The target is Large polyvalent protein associated domain-containing protein.

Target sequence: MSVTAEATRAIKKELKVLYPELKFSVSMRDYSVVNVILKEGDIDFKQYKTKEGEIYYTDDKRDYFNVNDCHIDSHWKGLARKIFKDILQIIYKHCGRHYDRNAGDMGADYAGWNYFIRVSVGSWCEPYVKKG

Starting antibody Fv, numbered sequentially along each chain: VH: QVQLQQSGAELMKPGASVKISCKATGYTYTNDDSEWVKQRPGHGLEWIGEIAMKSLVAHYNEKFKGKATFTADKSSNTAYMQLSSLTSEDSAVYYCARELFLDYYSLYYWGQGTSVTVSS VL: DIKMTQSPSSMYASLGERVTITCKASQDIRNLLNWFQQKPGKSPKTLIYRATRLKDGVPSRFSGSGSGQDYSLTISSLEYEDMGIYYCLQDTLYPYTFGSGTKLEIK

Here is the predicted structure of the unmutated complex.
Amino acid sequence: MSVTAEATRAIKKELKVLYPELKFSVSMRDYSVVNVILKEGDIDFKQYKTKEGEIYYTDDKRDYFNVNDCHIDSHWKGLARKIFKDILQIIYKHCGRHYDRNAGDMGADYAGWNYFIRVSVGSWCEPYVKKG
Amino acid sequence: QVQLQQSGAELMKPGASVKISCKATGYTYTNDDSEWVKQRPGHGLEWIGEIAMKSLVAHYNEKFKGKATFTADKSSNTAYMQLSSLTSEDSAVYYCARELFLDYYSLYYWGQGTSVTVSS
Amino acid sequence: DIKMTQSPSSMYASLGERVTITCKASQDIRNLLNWFQQKPGKSPKTLIYRATRLKDGVPSRFSGSGSGQDYSLTISSLEYEDMGIYYCLQDTLYPYTFGSGTKLEIK
Repeated sequence: MSVTAEATRAIKKELKVLYPELKFSVSMRDYSVVNVILKEGDIDFKQYKTKEGEIYYTDDKRDYFNVNDCHIDSHWKGLARKIFKDILQIIYKHCGRHYDRNAGDMGADYAGWNYFIRVSVGSWCEPYVKKG
Repeated sequence: QVQLQQSGAELMKPGASVKISCKATGYTYTNDDSEWVKQRPGHGLEWIGEIAMKSLVAHYNEKFKGKATFTADKSSNTAYMQLSSLTSEDSAVYYCARELFLDYYSLYYWGQGTSVTVSS
Repeated sequence: DIKMTQSPSSMYASLGERVTITCKASQDIRNLLNWFQQKPGKSPKTLIYRATRLKDGVPSRFSGSGSGQDYSLTISSLEYEDMGIYYCLQDTLYPYTFGSGTKLEIK
């Protein structure tokens, strides 16, 4: 399993079924990076930050942010937490196992990640468009 | 088949602590949440909080902070809730529920309930 | 906290009747609304999740509808096994909150 054009299309399709009110961009780079951007929706993410999330995501006035996929449970609550977890699960379904702890003793200095994930709400040049 | 098995009924004295277990079987998924719910006769259902089974991060209803503490054992797929400083108000049936991401839609599966009775 | 106002609190209905139970949220919960059935002495069982999605194994006479703040559970043709207490749950915002329940009895 790897990051492919077919996988990115499948991810986008499932996200649209699950969240038809949200608009996503799903892309890949070098068969090694999957990029999921939530471009538009009717969600105000501020209300879904935990205390730890408020510390980590320090500028609530910024119109975009990169989601730390390692700390979704500690940074987010409620709907936002569910959305970000769903995104990760759908990525794993189509791109395969993200981390392989059994990369073996022969590859001890070999990284355990089989590909890289980037999830964001908006992007630097194209901020998240909140509707409604 | 997903099944949640809770520990048995408890008769407790005021001021004591009790620990309720909830073991899930029939799947091995790791990105689920373990929910805890209180039911008193005539008071409906109250959400106590949840613990993410993968990260072990817990979130509590403010009403139950200091009363309930969540832990879990990932190897046995078992969640625990400890209730401290028991009073008669803690007498209830306590449910665990798992929010599972099967087929990429999360939904709840429930344990059979654990009755806790605090005698004065 | 999001208040869930469930109606009616109890009702009697005849076999084969169409039954509708409602939940109104105090704010938009974005279809993160679950319906559970609880029979006497038993744990709750999930009927509907995401407002409209029927859990596998639940009879097709059950359906969920609604959006925003207003949600409904419908039983198209009541059967004896449908007696019990029905609860809604929003899981959009902490704390998660339940409706007060609807006791359904057959006359």

All structures and binding effects here are computed estimates that experiments would have to confirm.

The first candidate changes VH glutamate 99 to alanine and VH aspartate 103 to glycine, and its predicted affinity is greatly improved. In CDR-H3, position 99 gives up a salt bridge to the target's Lys82, but the backbones of VH Gly103 and Leu102 now hydrogen-bond to target Asp86, and Leu102 packs against Gln89 and Ile90. VL Arg50 loses its salt bridge to Asp86. Shedding charge may let the loop settle closer, though neither mutation can be credited alone. This becomes the working design.

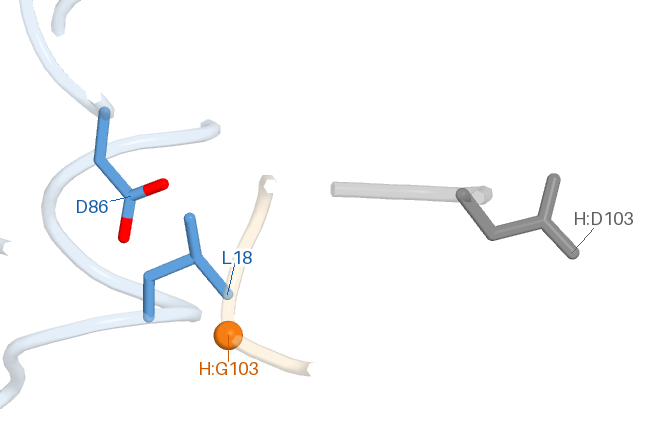
VH aspartate 103 to glycine near Leu18 and Asp86, with the old side chain gray, the new one orange and target residues blue. Throughout, dashed lines are the polar contacts of just the one model drawn; some don't hold up in repeat predictions, and the text doesn't count them.

Changing VL arginine 30 to histidine is predicted to benefit binding. This CDR-L1 position still rests against the target's Asp42 and Leu79 but loses its salt bridge and hydrogen bond to Asp42. A compact ring may fit better, although the contacts do not explain the gain. His30 joins the working design.

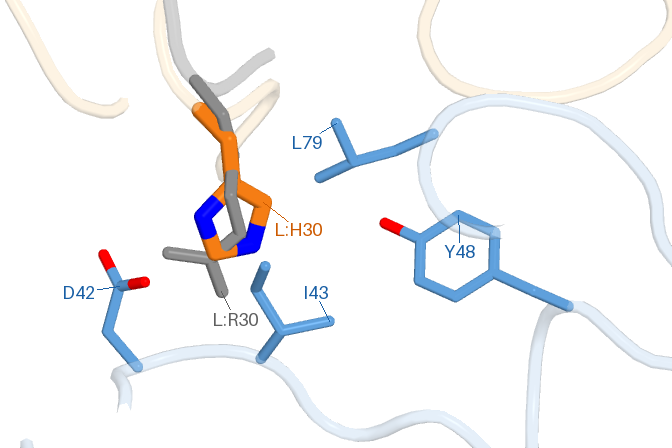
VL arginine 30 to histidine, with target Asp42, Tyr48 and Leu79.

VH tyrosine 105 to isoleucine is expected to be on par with the working design, which is kept. Tyrosine hydrogen-bonds to the target's Tyr19 and Asp86, whereas isoleucine only grazes Lys82. New backbone hydrogen bonds from VH Gly103 to Asp86 and VH Tyr104 to Lys82 may compensate.

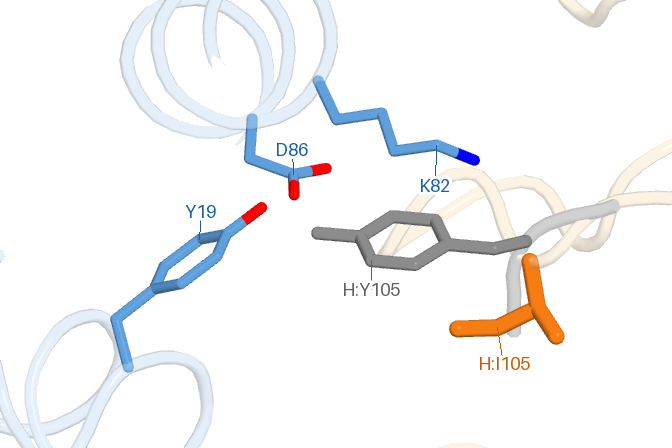
VH tyrosine 105 to isoleucine, with target Tyr19, Lys82 and Asp86.

After mutation of VH aspartate 33 to alanine, the computed affinity is much lower. The salt bridge from CDR-H1 to the target's Arg81 disappears, the pose shifts, and VH Phe101 leaves Lys82 and Lys85. The aspartate apparently anchors the binder on this basic helix, and it is retained.

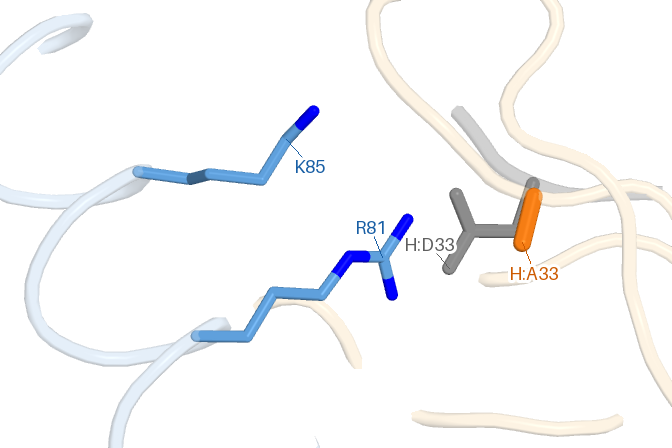
VH aspartate 33 to alanine, with target Arg81 and Lys85.

With VL tyrosine 94 changed to phenylalanine, the model suggests binding about as strong as before. Either ring in CDR-L3 lies against the target's Lys77, so the hydroxyl seems dispensable. The working design keeps tyrosine.

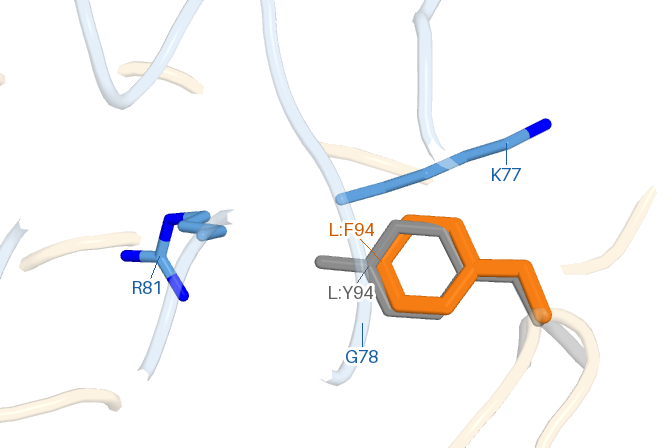
VL tyrosine 94 to phenylalanine, with target Lys77, Gly78 and Arg81.

The candidate changing VH serine 106 to lysine falls far short of the working design in predicted binding. Serine only brushes the target's Lys82, while lysine brings positive charge close to both Arg81 and Lys82. Repulsion probably unsettles CDR-H3, as VH Leu102 also loses its hydrogen bond to Asp86 and its packing with Gln89.

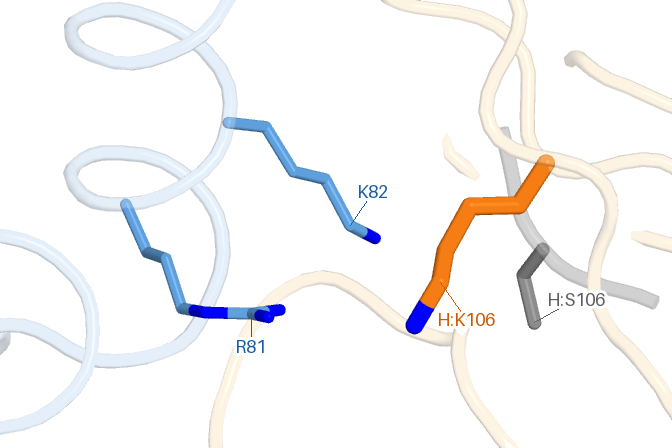
VH serine 106 to lysine, with target Arg81 and Lys82.

Mutating VH serine 55 to asparagine lowers the predicted affinity. Both residues pack against and hydrogen-bond to the target's Asp73 from CDR-H2, so local contacts offer little explanation. Elsewhere, VH Asn31 loses a hydrogen bond to target Gln89, perhaps because the larger side chain nudges the binder.

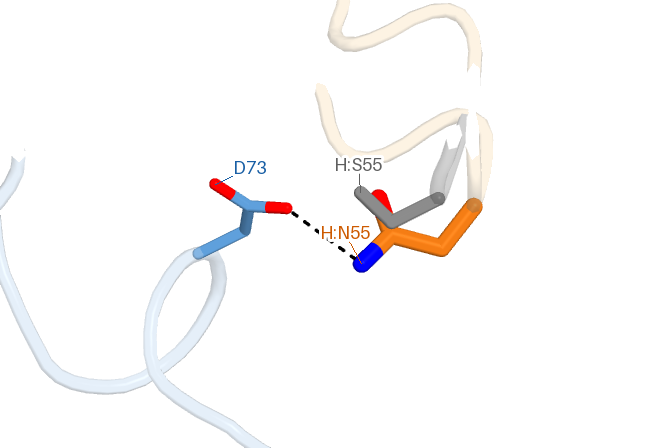
VH serine 55 to asparagine, with target Asp73.

Together, VH glycine 103 to aspartate and VL tyrosine 94 to aspartate are predicted to be neutral. Asp103 finds no stable partner, and Asp94 still lies against the target's Lys77. VH Leu102 loses its contacts, possibly offset by VH Tyr104 meeting target Ile90 and VL Arg50 regaining its salt bridge to Asp86. Neither mutation is carried forward.

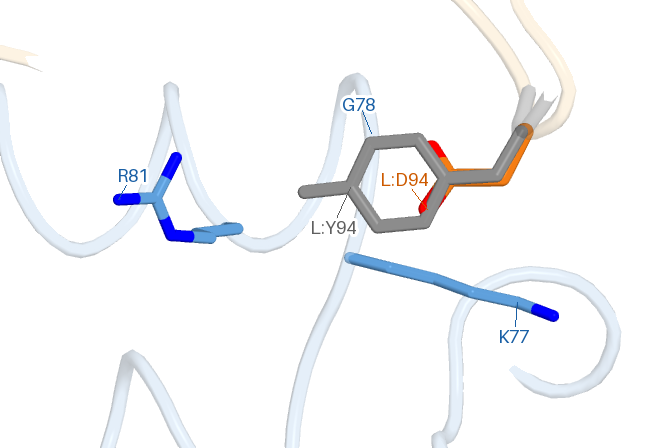
VL tyrosine 94 to aspartate, with target Lys77, Gly78 and Arg81.

VH leucine 102 to methionine is expected to make a poorer binder. Leucine packs against the target's Asp86, Gln89 and Ile90, with its backbone hydrogen-bonded to Asp86, and methionine holds none of these contacts. Leucine's branched shape may seat the loop better than a flexible chain does.

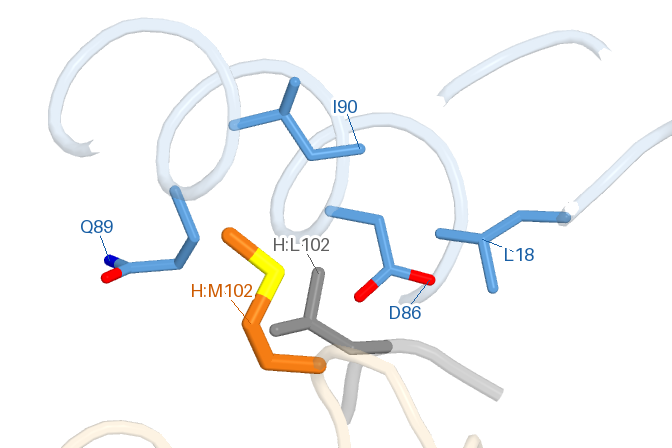
VH leucine 102 to methionine, with target Asp86, Gln89 and Ile90.

After mutation of VH leucine 102 to arginine, the modelled affinity is lower. Arginine makes no lasting contact, even with the acidic target Asp86. VL Arg50 gains bonds to Asp86 and Tyr19, but these apparently cannot replace leucine's fit.

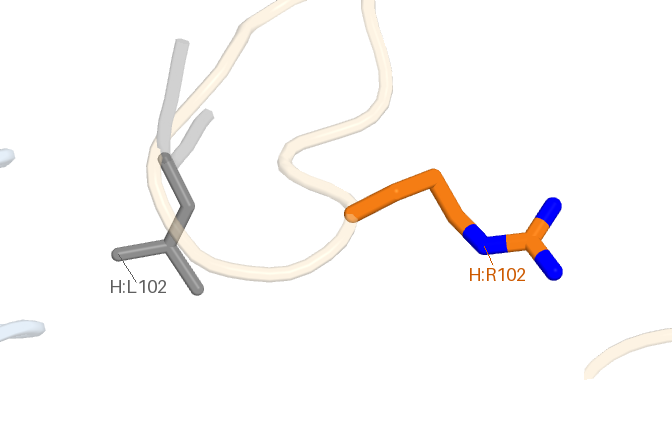
VH leucine 102 to arginine, with no target residue close enough to draw.

Combining VL glutamine 27 to leucine with VL aspartate 91 to arginine appears, in the model, to weaken binding greatly. Position 27 loses only a glancing contact with the target's Gln47. Position 91 keeps its backbone hydrogen bond to Lys82 but trades a salt bridge for a like-charge encounter, and VH Leu102 disengages. The charge reversal is the likelier cause, though it is not tested alone.

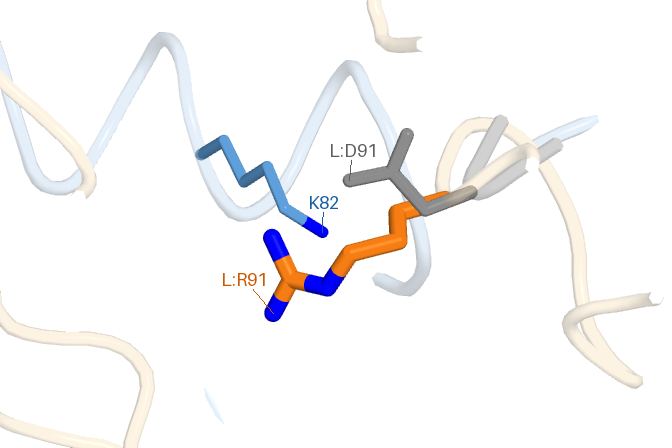
VL aspartate 91 to arginine, with target Lys82.

The candidate changing VH tyrosine 105 to phenylalanine and VL histidine 30 to tyrosine is predicted to bind far less well than the working design. Phe105 loses the hydrogen bonds to target Tyr19 and Asp86, while Tyr30 still meets Asp42 and Leu79. Isoleucine also lost those bonds without a net cost, so the missing hydroxyl is an incomplete explanation, and the two mutations cannot be separated.

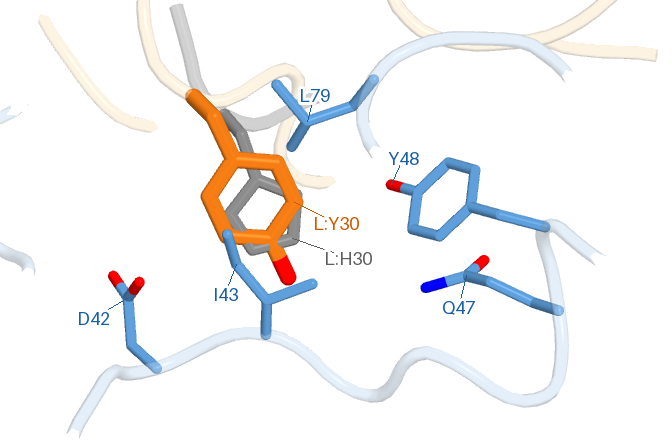
VL histidine 30 to tyrosine, with target Asp42, Tyr48 and Leu79.

Introducing VH phenylalanine 101 to glutamine with VL leucine 93 to aspartate compromises the computed affinity. Phenylalanine spans the target's Lys82 and Lys85, whereas glutamine reaches only Lys85. Asp93 still touches target Tyr48, but now with a charged side chain. Either loss of hydrophobic surface could be responsible.

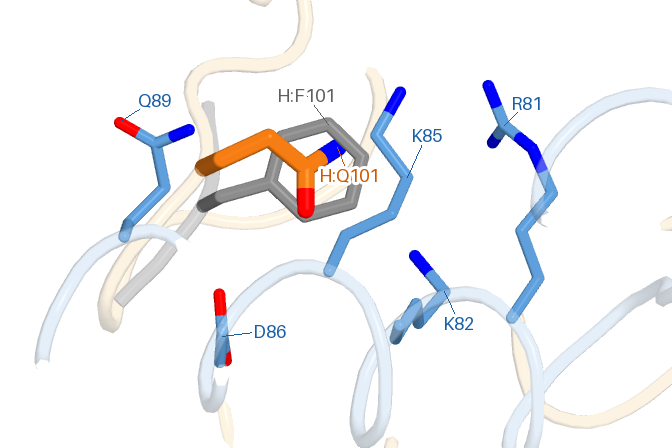
VH phenylalanine 101 to glutamine, with target Lys82 and Lys85.

Changing VH aspartate 33 to lysine is predicted to be highly detrimental. No reliable pose emerges, so its contacts are unknown. A positive charge replacing the partner of target Arg81 would plausibly be repelled, and, as with alanine, the acidic anchor is gone.

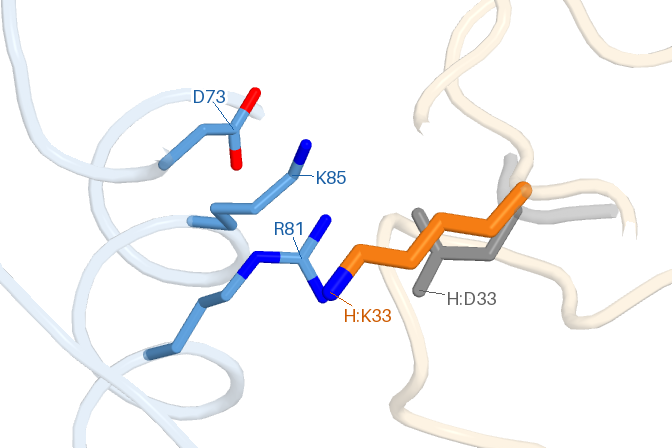
VH aspartate 33 to lysine, laid onto the earlier pose, with target Asp73, Arg81 and Lys85.

The candidate changing VH glycine 103 to arginine is predicted to bind more weakly than the working design. Glycine lightly touches the target's Leu18 and Asp86. Arginine forms a salt bridge to Glu14 but also approaches the positive Lys93, and VH Leu102 loses its hydrogen bond to Asp86. As with aspartate here, a side chain seems to disturb the neighboring leucine.

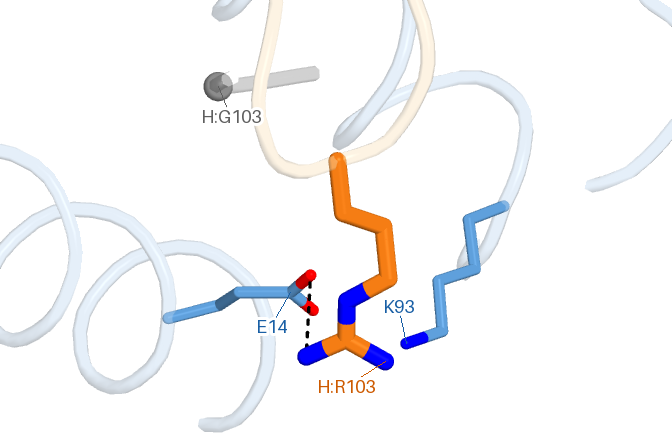
VH glycine 103 to arginine, with target Glu14 and Lys93.

After pairing VH glycine 103 to aspartate with VL threonine 92 to valine, the expected affinity is much lower. Asp103 again has no stable partner, and VH Leu102 again disengages. Val92 keeps its packing and backbone hydrogen bond with the target's Leu79 but loses Tyr48. Asp103 was tolerated alongside VL Asp94, which casts suspicion on valine without isolating it.

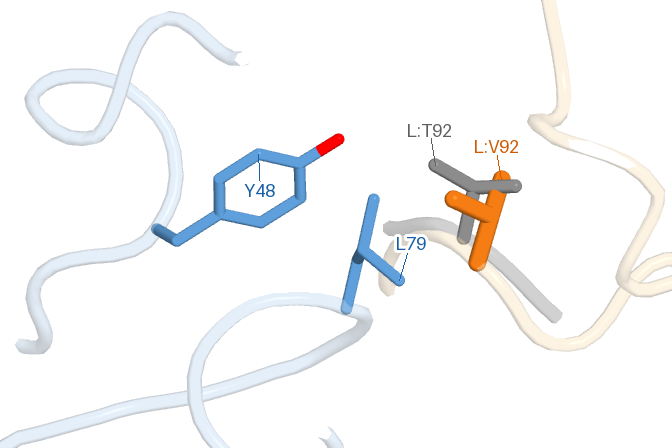
VL threonine 92 to valine, with target Tyr48 and Leu79.

The variant changing VH serine 55 to tyrosine and VH leucine 102 to methionine seems, by computation, to bind less strongly. Tyr55 loses the hydrogen bond to the target's Asp73 and only skims it and Cys70. Met102 again makes no lasting contact. Methionine is unfavorable alone, so tyrosine's share is uncertain.

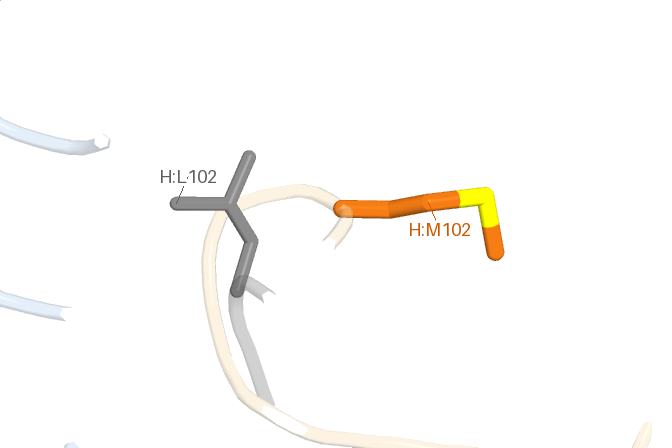
VH leucine 102 to methionine, with no target residue close enough to draw.

The best design overall carries VH Ala99, VH Gly103 and VL His30. It has a confidently modelled interface and is predicted to bind far better than the starting antibody.

Final sequence: VH: QVQLQQSGAELMKPGASVKISCKATGYTYTNDDSEWVKQRPGHGLEWIGEIAMKSLVAHYNEKFKGKATFTADKSSNTAYMQLSSLTSEDSAVYYCARALFLGYYSLYYWGQGTSVTVSS VL: DIKMTQSPSSMYASLGERVTITCKASQDIHNLLNWFQQKPGKSPKTLIYRATRLKDGVPSRFSGSGSGQDYSLTISSLEYEDMGIYYCLQDTLYPYTFGSGTKLEIK

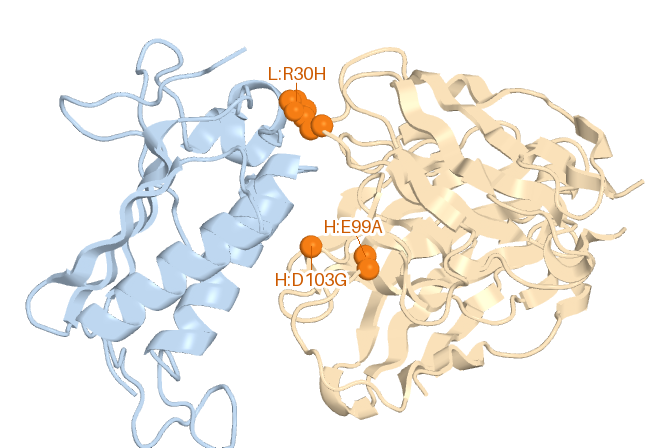
The final complex, with the target pale blue, the binder pale orange and the mutated side chains as orange spheres.

The predictions favor acidic partners for the target's basic helix: VH Asp33 and Glu50 for Arg81, and VL Asp91 for Lys82. Asp33 has the most direct support, while Glu50 is never varied. Not every salt bridge is needed, since the best design does without those of VH Glu99 and VL Arg30.

They also favor a closely seated CDR-H3, with leucine at VH 102 against Asp86, Gln89 and Ile90, glycine beside it at 103, and probably an aromatic ring at 101 across Lys82 and Lys85. Around this core, a small hydrogen-bonding serine at VH 55 suits Asp73, histidine at VL 30 suits Asp42 and Leu79, and VL Thr92 and Leu93 are tentatively preferred against Tyr48. VL 94 is more permissive, and VH 105 accepts isoleucine. Above all, the predictions argue against new positive charge near Arg81 and Lys82, and against mutations that dislodge VH Leu102 without supplying other contacts.